# Substitutions in a minibinder against an acyl-CoA thioesterase

The binder covered an exposed β-strand edge on an acyl-CoA thioesterase from Actinomycetota, together with the neighbouring helical surface and loops. All structures and binding outcomes described here came from computation, and none was measured in the laboratory.

Target sequence: MDGYRLVRAQEVEFRDLDGLGHVNNAVYLNYLENAKVEYFREVVGAGSLETLGIVADVKIAFRSPAFFGEILAIGIRVGEVGTKSLRFDFEVRGPDERLIAEGSSVHVAFDYETREPVAVPGEWRRRIEAYEAESLATT

Starting binder, 71 residues: GPLLPPDQPDLDADGIAILLAEVDGRLWLVVHLRVNGYVRYINVEVDPDLYDTQYDQMLEYAERMFERYAR

Predicted structure:
Amino acid sequence: MDGYRLVRAQEVEFRDLDGLGHVNNAVYLNYLENAKVEYFREVVGAGSLETLGIVADVKIAFRSPAFFGEILAIGIRVGEVGTKSLRFDFEVRGPDERLIAEGSSVHVAFDYETREPVAVPGEWRRRIEAYEAESLATT
Amino acid sequence: GPLLPPDQPDLDADGIAILLAEVDGRLWLVVHLRVNGYVRYINVEVDPDLYDTQYDQMLEYAERMFERYAR
Repeated sequence: MDGYRLVRAQEVEFRDLDGLGHVNNAVYLNYLENAKVEYFREVVGAGSLETLGIVADVKIAFRSPAFFGEILAIGIRVGEVGTKSLRFDFEVRGPDERLIAEGSSVHVAFDYETREPVAVPGEWRRRIEAYEAESLATT
Repeated sequence: GPLLPPDQPDLDADGIAILLAEVDGRLWLVVHLRVNGYVRYINVEVDPDLYDTQYDQMLEYAERMFERYAR
């Protein structure tokens, strides 16, 4: 999966389908949440829904449907580290490399005790930038 | 930022608004979610033939996100 160092395998389950036998659009957003948590665990050593911060913006385009029993490849990366935000980029592909969905989401680092946006921790920035730069160095 | 034109609904209080828009010949649902004073946007390209189904799916997702961010 070009441009993505982290790729999560996701099996489509029967409960993921809508009445037409396609993966429900909202289910992809749940798959992406899991991929983002996995990214944080892999790259910064700690991941949970709270470490993702607040989702400020999601853009997702659905290019083709996915069906029961397929194993999807979900590529996830950070394309930009802002002062208080991260932009994840993502692609979802079928087993035949068919493009299923693509997009980005912006997450704002957030202190849940003060309920205010905060700066992205410097250690997160360093680890994320090193992780993504290492991918470019191996091409 | 939102994909939609400047005349999108402005949420005066916490809640959910969903708009339909066409951008570059493609159909989008734009979901505005305001919780605790912060507005969030979810922009989803949709299939015109599946609009009602995809609208309901995105509304259900937005309601779950509202509950999650509210407490």

In the starting model, the binder's third strand paired with the target strand running from I54 to F62, while the binder's helix lay against target N25, A26, L29 and E33. Each candidate was built from, and compared with, the working design, meaning the best design found up to that point.

## R40Y, N43R and R68K

By the model's reckoning, the R40Y/N43R/R68K candidate was a weaker binder than the starting design, and it was dropped. On the binder's third strand, R40 had rested on target I54, V55 and A56, and N43 had hydrogen-bonded to target D57. In the binder's helix, R68 had formed a salt bridge with target E33. The candidate could not be placed reliably, so the loss could not be traced to any one substitution.

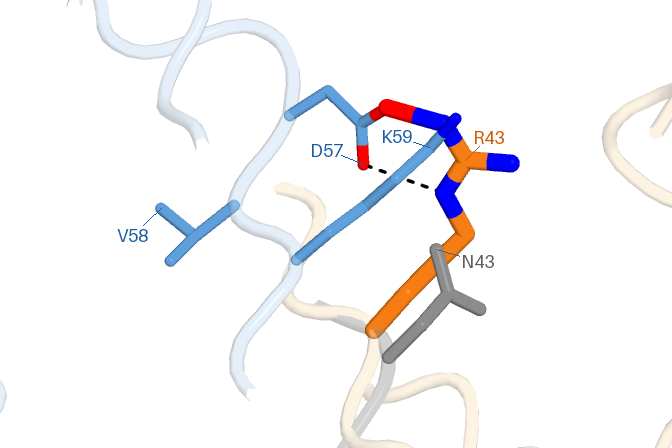
Binder N43R beside target D57, V58 and K59, with the old side chain gray, the new one orange and target residues blue, as in all close-ups. The close-ups each come from a single predicted structure, whose polar contacts are dashed; a bond that most other predictions lack is treated as absent in the text.

## Y38F, N43H and Q54N

Built from the starting design, the Y38F/N43H/Q54N candidate was predicted to be much the stronger binder and became the working design. On the third strand, binder F38 kept the tyrosine's contact with target F110 and touched I54 and R115 in place of P117. Binder H43 preserved the hydrogen bond to target D57 and the backbone pairing with V58 and I60. In the helix, binder N54 hydrogen-bonded to target N25, which the glutamine had only leaned on. Better nonpolar packing and the new bond may both have helped, but their effects were not separated.

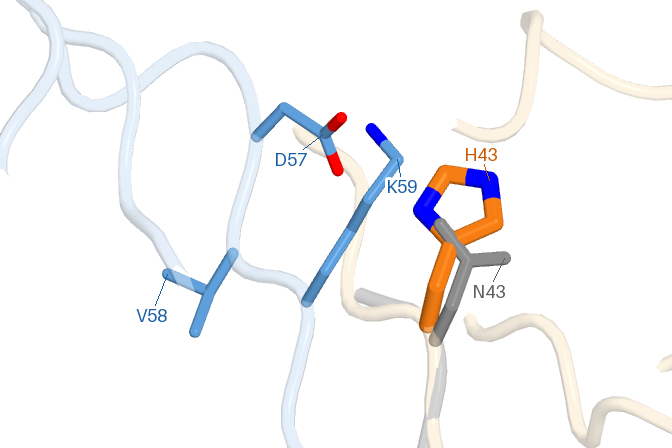
Binder N43H with target D57, V58 and K59.

## Q57F

With Q57F, the modelled complex was far less stable, and the substitution was discarded. From the helix, binder Q57 had hydrogen-bonded to target D18 and the backbone of N25 while lying against N24. The candidate had no dependable bound structure. A phenyl ring cannot make those bonds and was probably a poor match for this polar site.

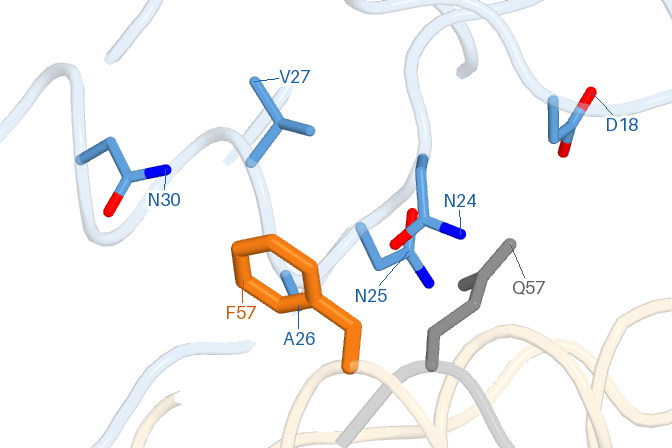
Binder Q57F among target D18, N24, N25, A26, V27 and N30.

## L3Q, G37Y and N54Q

For L3Q/G37Y/N54Q, computed binding showed a loss relative to the working design, which was retained. Binder loop position 3 made no lasting target contact in either form, and binder Q54 still hydrogen-bonded to target N25. Binder G37, a loop residue that had only grazed target R115, became a tyrosine lying against F110, Y112 and R115. However, binder F38 lost target F110, and binder R68 lost its salt bridge to target E33. The new ring may have displaced its neighbour rather than adding to it.

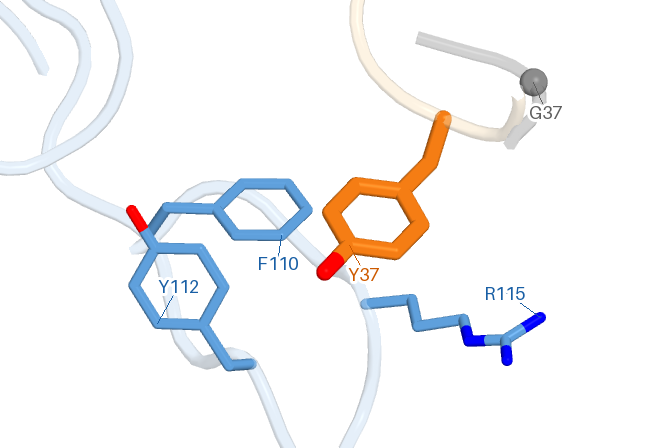
Binder G37Y with target F110, Y112 and R115.

## H43Y and V44Y

The H43Y/V44Y candidate was expected to bind far less tightly and was set aside. Binder H43 had paired with the target strand and bonded to D57, while binder V44 had touched target F62. Adjacent tyrosines may have been difficult to accommodate in the paired strand, but the model gave no trustworthy placement, and neither was examined alone.

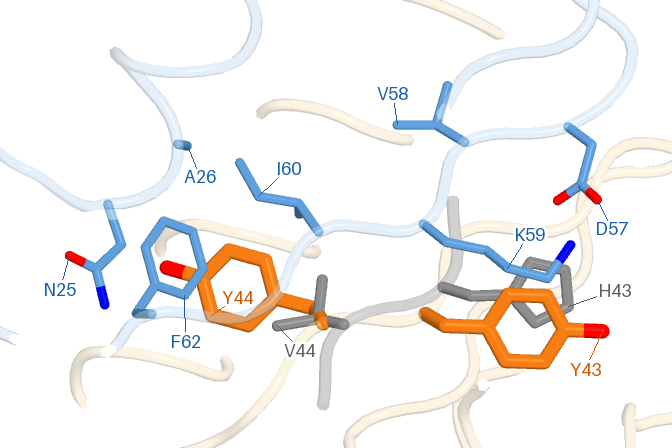
Binder H43Y and V44Y near target N25, A26, D57, K59, I60 and F62.

## N36T and F38E

The model rated N36T/F38E a much weaker binder, so neither substitution was kept. Binder loop residue N36 had made a backbone hydrogen bond to target R115, and binder F38 had nestled against target I54, F110 and R115. The new binding arrangement was uncertain. Putting a carboxylate on this largely nonpolar patch was a plausible cause, although N36T may have contributed.

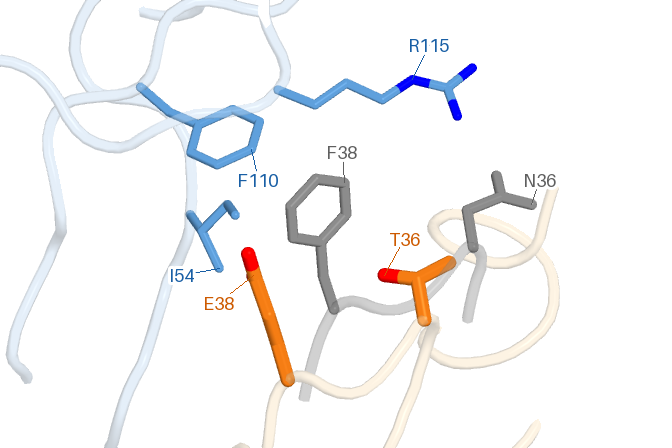
Binder F38E and N36T with target I54, F110 and R115.

## L3A and Y61W

The L3A/Y61W candidate bound much more weakly in the prediction and was not carried forward. Binder position 3 again had no persistent contact. In the helix, binder W61 touched target A26 and L29, as the tyrosine had. Nearby, binder I42 lost target L29 and binder M58 lost target N25, while binder I42 and V44 picked up contacts on the target strand. The larger indole may have changed how the helix sat, although an indirect effect of L3A was not excluded.

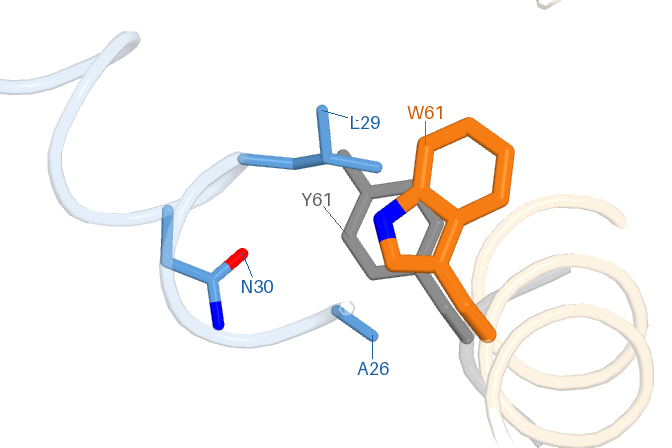
Binder Y61W with target A26, L29 and N30.

## F38V, R40H and H43R

Once the binder acquired F38V, R40H and H43R, the complex was predicted to be much less stable, and the working design stood. All lay on the third strand. The smaller binder V38 kept target I54 and F110 but no longer reached R115. Binder H40 kept target I54 and added a hydrogen bond to the V55 backbone, and binder R43 formed a salt bridge with target D57. These favorable-looking contacts did not explain the loss. Reduced packing at binder position 38, or a positive charge beside target K59, may have outweighed them.

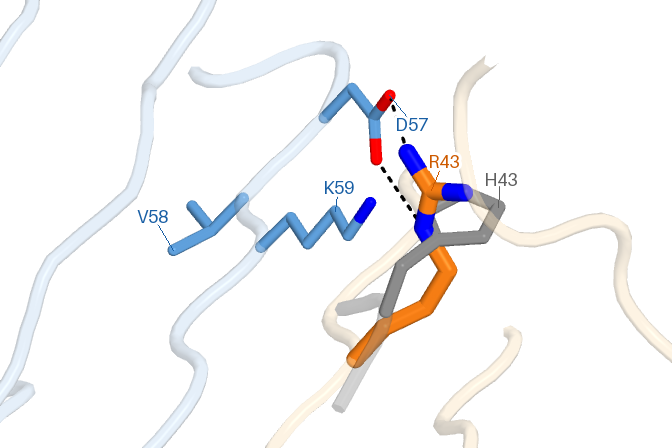
Binder H43R with target D57, V58 and K59.

## N54K

For N54K, the result was a large loss of predicted binding, and the asparagine stayed. Binder K54 kept the hydrogen bond to target N25 and gained a salt bridge with D18. At the same time, binder M58 lost target N25 and A26, and binder I42 lost target L29. The long, charged side chain apparently formed its ion pair at the expense of packing around the helix.

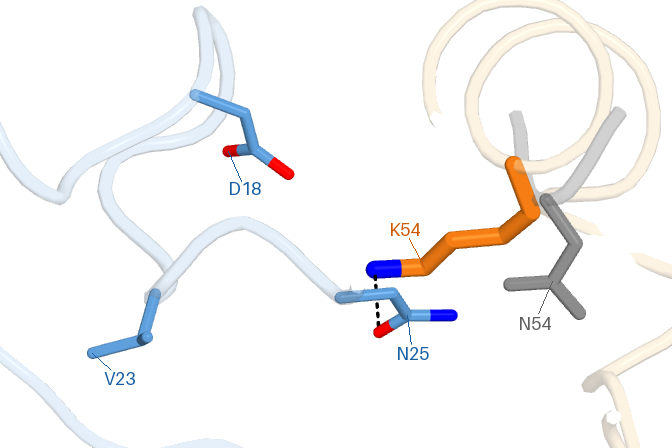
Binder N54K with target D18, V23 and N25.

## I42K

The I42K candidate was expected to hold the target far less tightly and was rejected. Binder I42, in the paired strand, had rested against target L29. No convincing complex emerged with lysine, which probably brought a charge into a hydrophobic region with nothing to neutralize it.

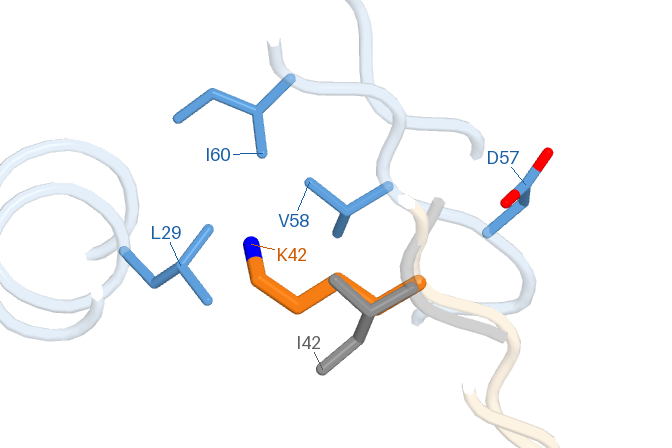
Binder I42K, with the variant laid onto the earlier design's pose, near target L29, D57, V58 and I60.

## Y41E

By the model's estimate, Y41E made a far weaker binder, and the tyrosine was retained. Binder E41 maintained the backbone hydrogen bonds to target A56 and V58. However, a ring that had lain against target D57 was replaced by a negative charge close to that aspartate. Repulsion was the likely cause, since the strand pairing survived.

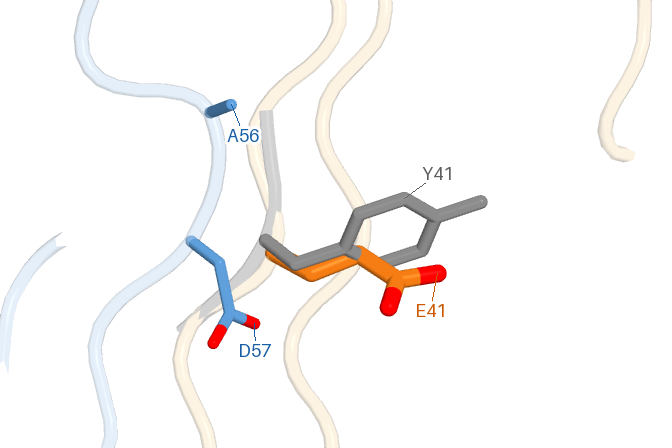
Binder Y41E with target A56 and D57.

## H43D

The H43D candidate was computed to be much weaker toward the target and went no further. Binder D43 kept the backbone pairing and formed a salt bridge with target K59, but it traded the hydrogen bond to D57 for a close approach of like charges. Binder F38, Y41 and M58 also lost some packing. As with Y41E, an acid beside target D57 appeared costly, here even with a lysine to pair with.

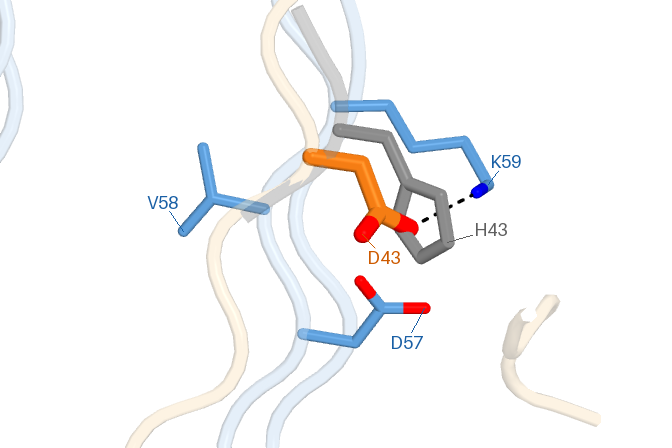
Binder H43D with target D57, V58 and K59.

## R40Q and Y61F

With R40Q and Y61F, the modelled complex was less stable, and both were dropped. Binder Q40 touched target V55, whereas the arginine had touched I54. Binder F61, lacking the hydroxyl, kept target L29 but lost A26, and binder I42 also parted from target L29. Looser packing on the target helix may have contributed, but neither substitution was isolated.

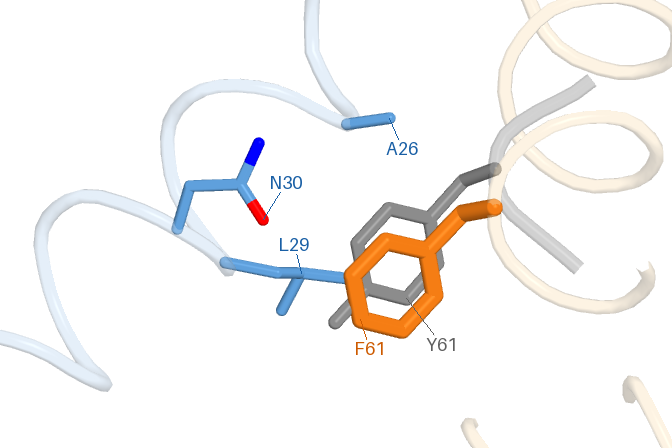
Binder Y61F with target A26, L29 and N30.

## V44F and D52E

For V44F/D52E, predicted binding showed a gain, and this candidate became the working design. Binder V44 had touched only target F62, whereas binder F44 reached N25, A26, I60 and F62, spanning the target's helix and strand. Binder W28 also met target K59 and A61, and binder E45 bonded to the target F62 backbone. The gain came despite the loss of hydrogen bonds from binder N54 and Q57 to target N25. Binder helix position 52 made no regular target contact, so the space-filling ring was the likelier cause, though it was not tested alone.

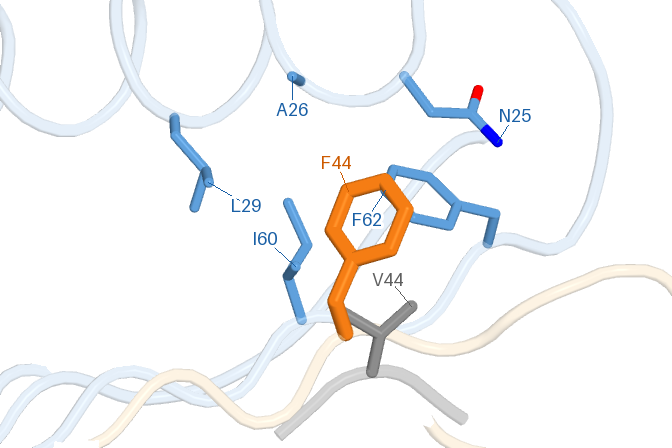
Binder V44F with target N25, A26, L29, I60 and F62.

## Y41Q and I42A

The Y41Q/I42A candidate was expected to bind much less tightly and was not adopted. Binder Y41 had paired with target A56 and V58, and binder I42 had rested on V58. The binder shifted position, and neither replacement kept a steady hold on the target. Removing this much bulk probably undermined the strand pairing.

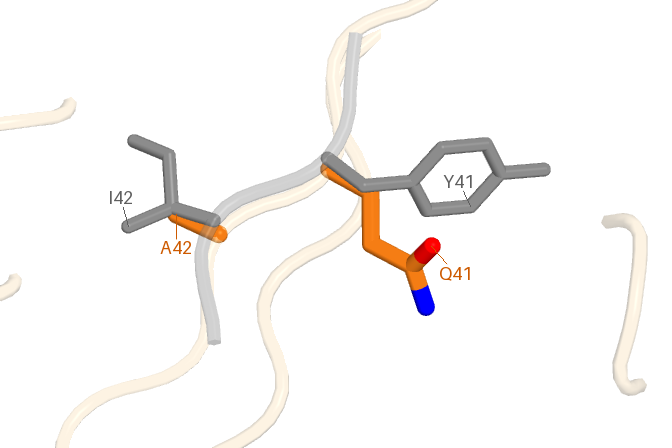
Binder Y41Q and I42A, with the old binder laid onto the new pose and no target residue close enough to be drawn.

## V23E

The model judged V23E a stronger binder than the working design, and the substitution was kept. On the binder's first strand, V23 had made no consistent target contact, whereas E23 formed a salt bridge with target K59. Contacts of binder W28 with target A61 and of binder Y41 with target D57 lapsed. Unlike binder D43, this acid reached the lysine without a close approach to target D57, which probably explained the benefit.

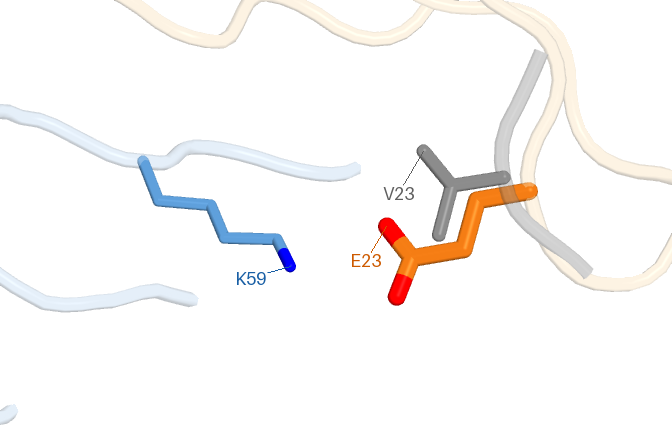
Binder V23E with target K59.

## The final design

The best design overall carried V23E, Y38F, N43H, V44F, D52E and Q54N. It had a confidently modelled interface and was predicted to bind far better than the starting design.

Final sequence: GPLLPPDQPDLDADGIAILLAEEDGRLWLVVHLRVNGFVRYIHFEVDPDLYETNYDQMLEYAERMFERYAR

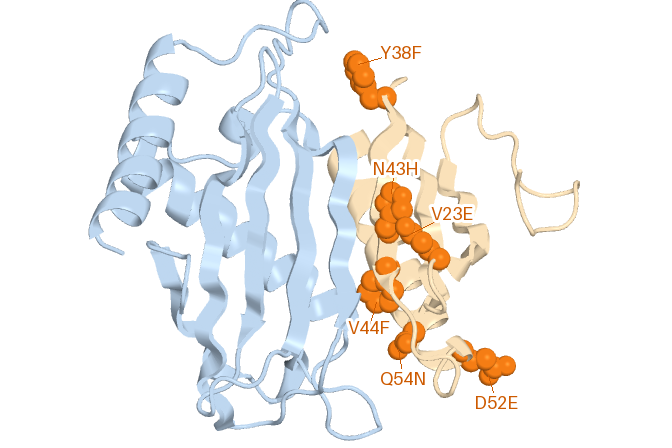
The whole final complex, with the target pale blue, the binder pale orange and side chains that differ from the start as orange spheres.

## What the predictions favored

The interface centred on backbone pairing of binder Y41, H43 and E45 with target A56, V58 and I60. Around it, the predictions favored phenylalanine at binder position 38, against target F110, and at position 44, between the target's helix and strand. They also favored a hydrophobic residue at binder position 42 and tyrosine at 61, against target A26 and L29. Apart from position 42, the evidence for these side chains came from combined substitutions.

Among polar residues, the predictions favored a neutral hydrogen-bonding partner for target D57 at binder position 43, glutamine at 57 facing target D18, and a short amide at 54. An acid at binder position 23 suited target K59, and the final design retained salt bridges from binder E45 to target R63 and from binder R68 to target E33.

The predictions disfavored acids at binder positions 41 and 43, lysine at 42 or 54, phenylalanine at 57, and shrinking 41 and 42 together. A new salt bridge appeared to help only when it avoided nearby like charges and left the central packing largely intact.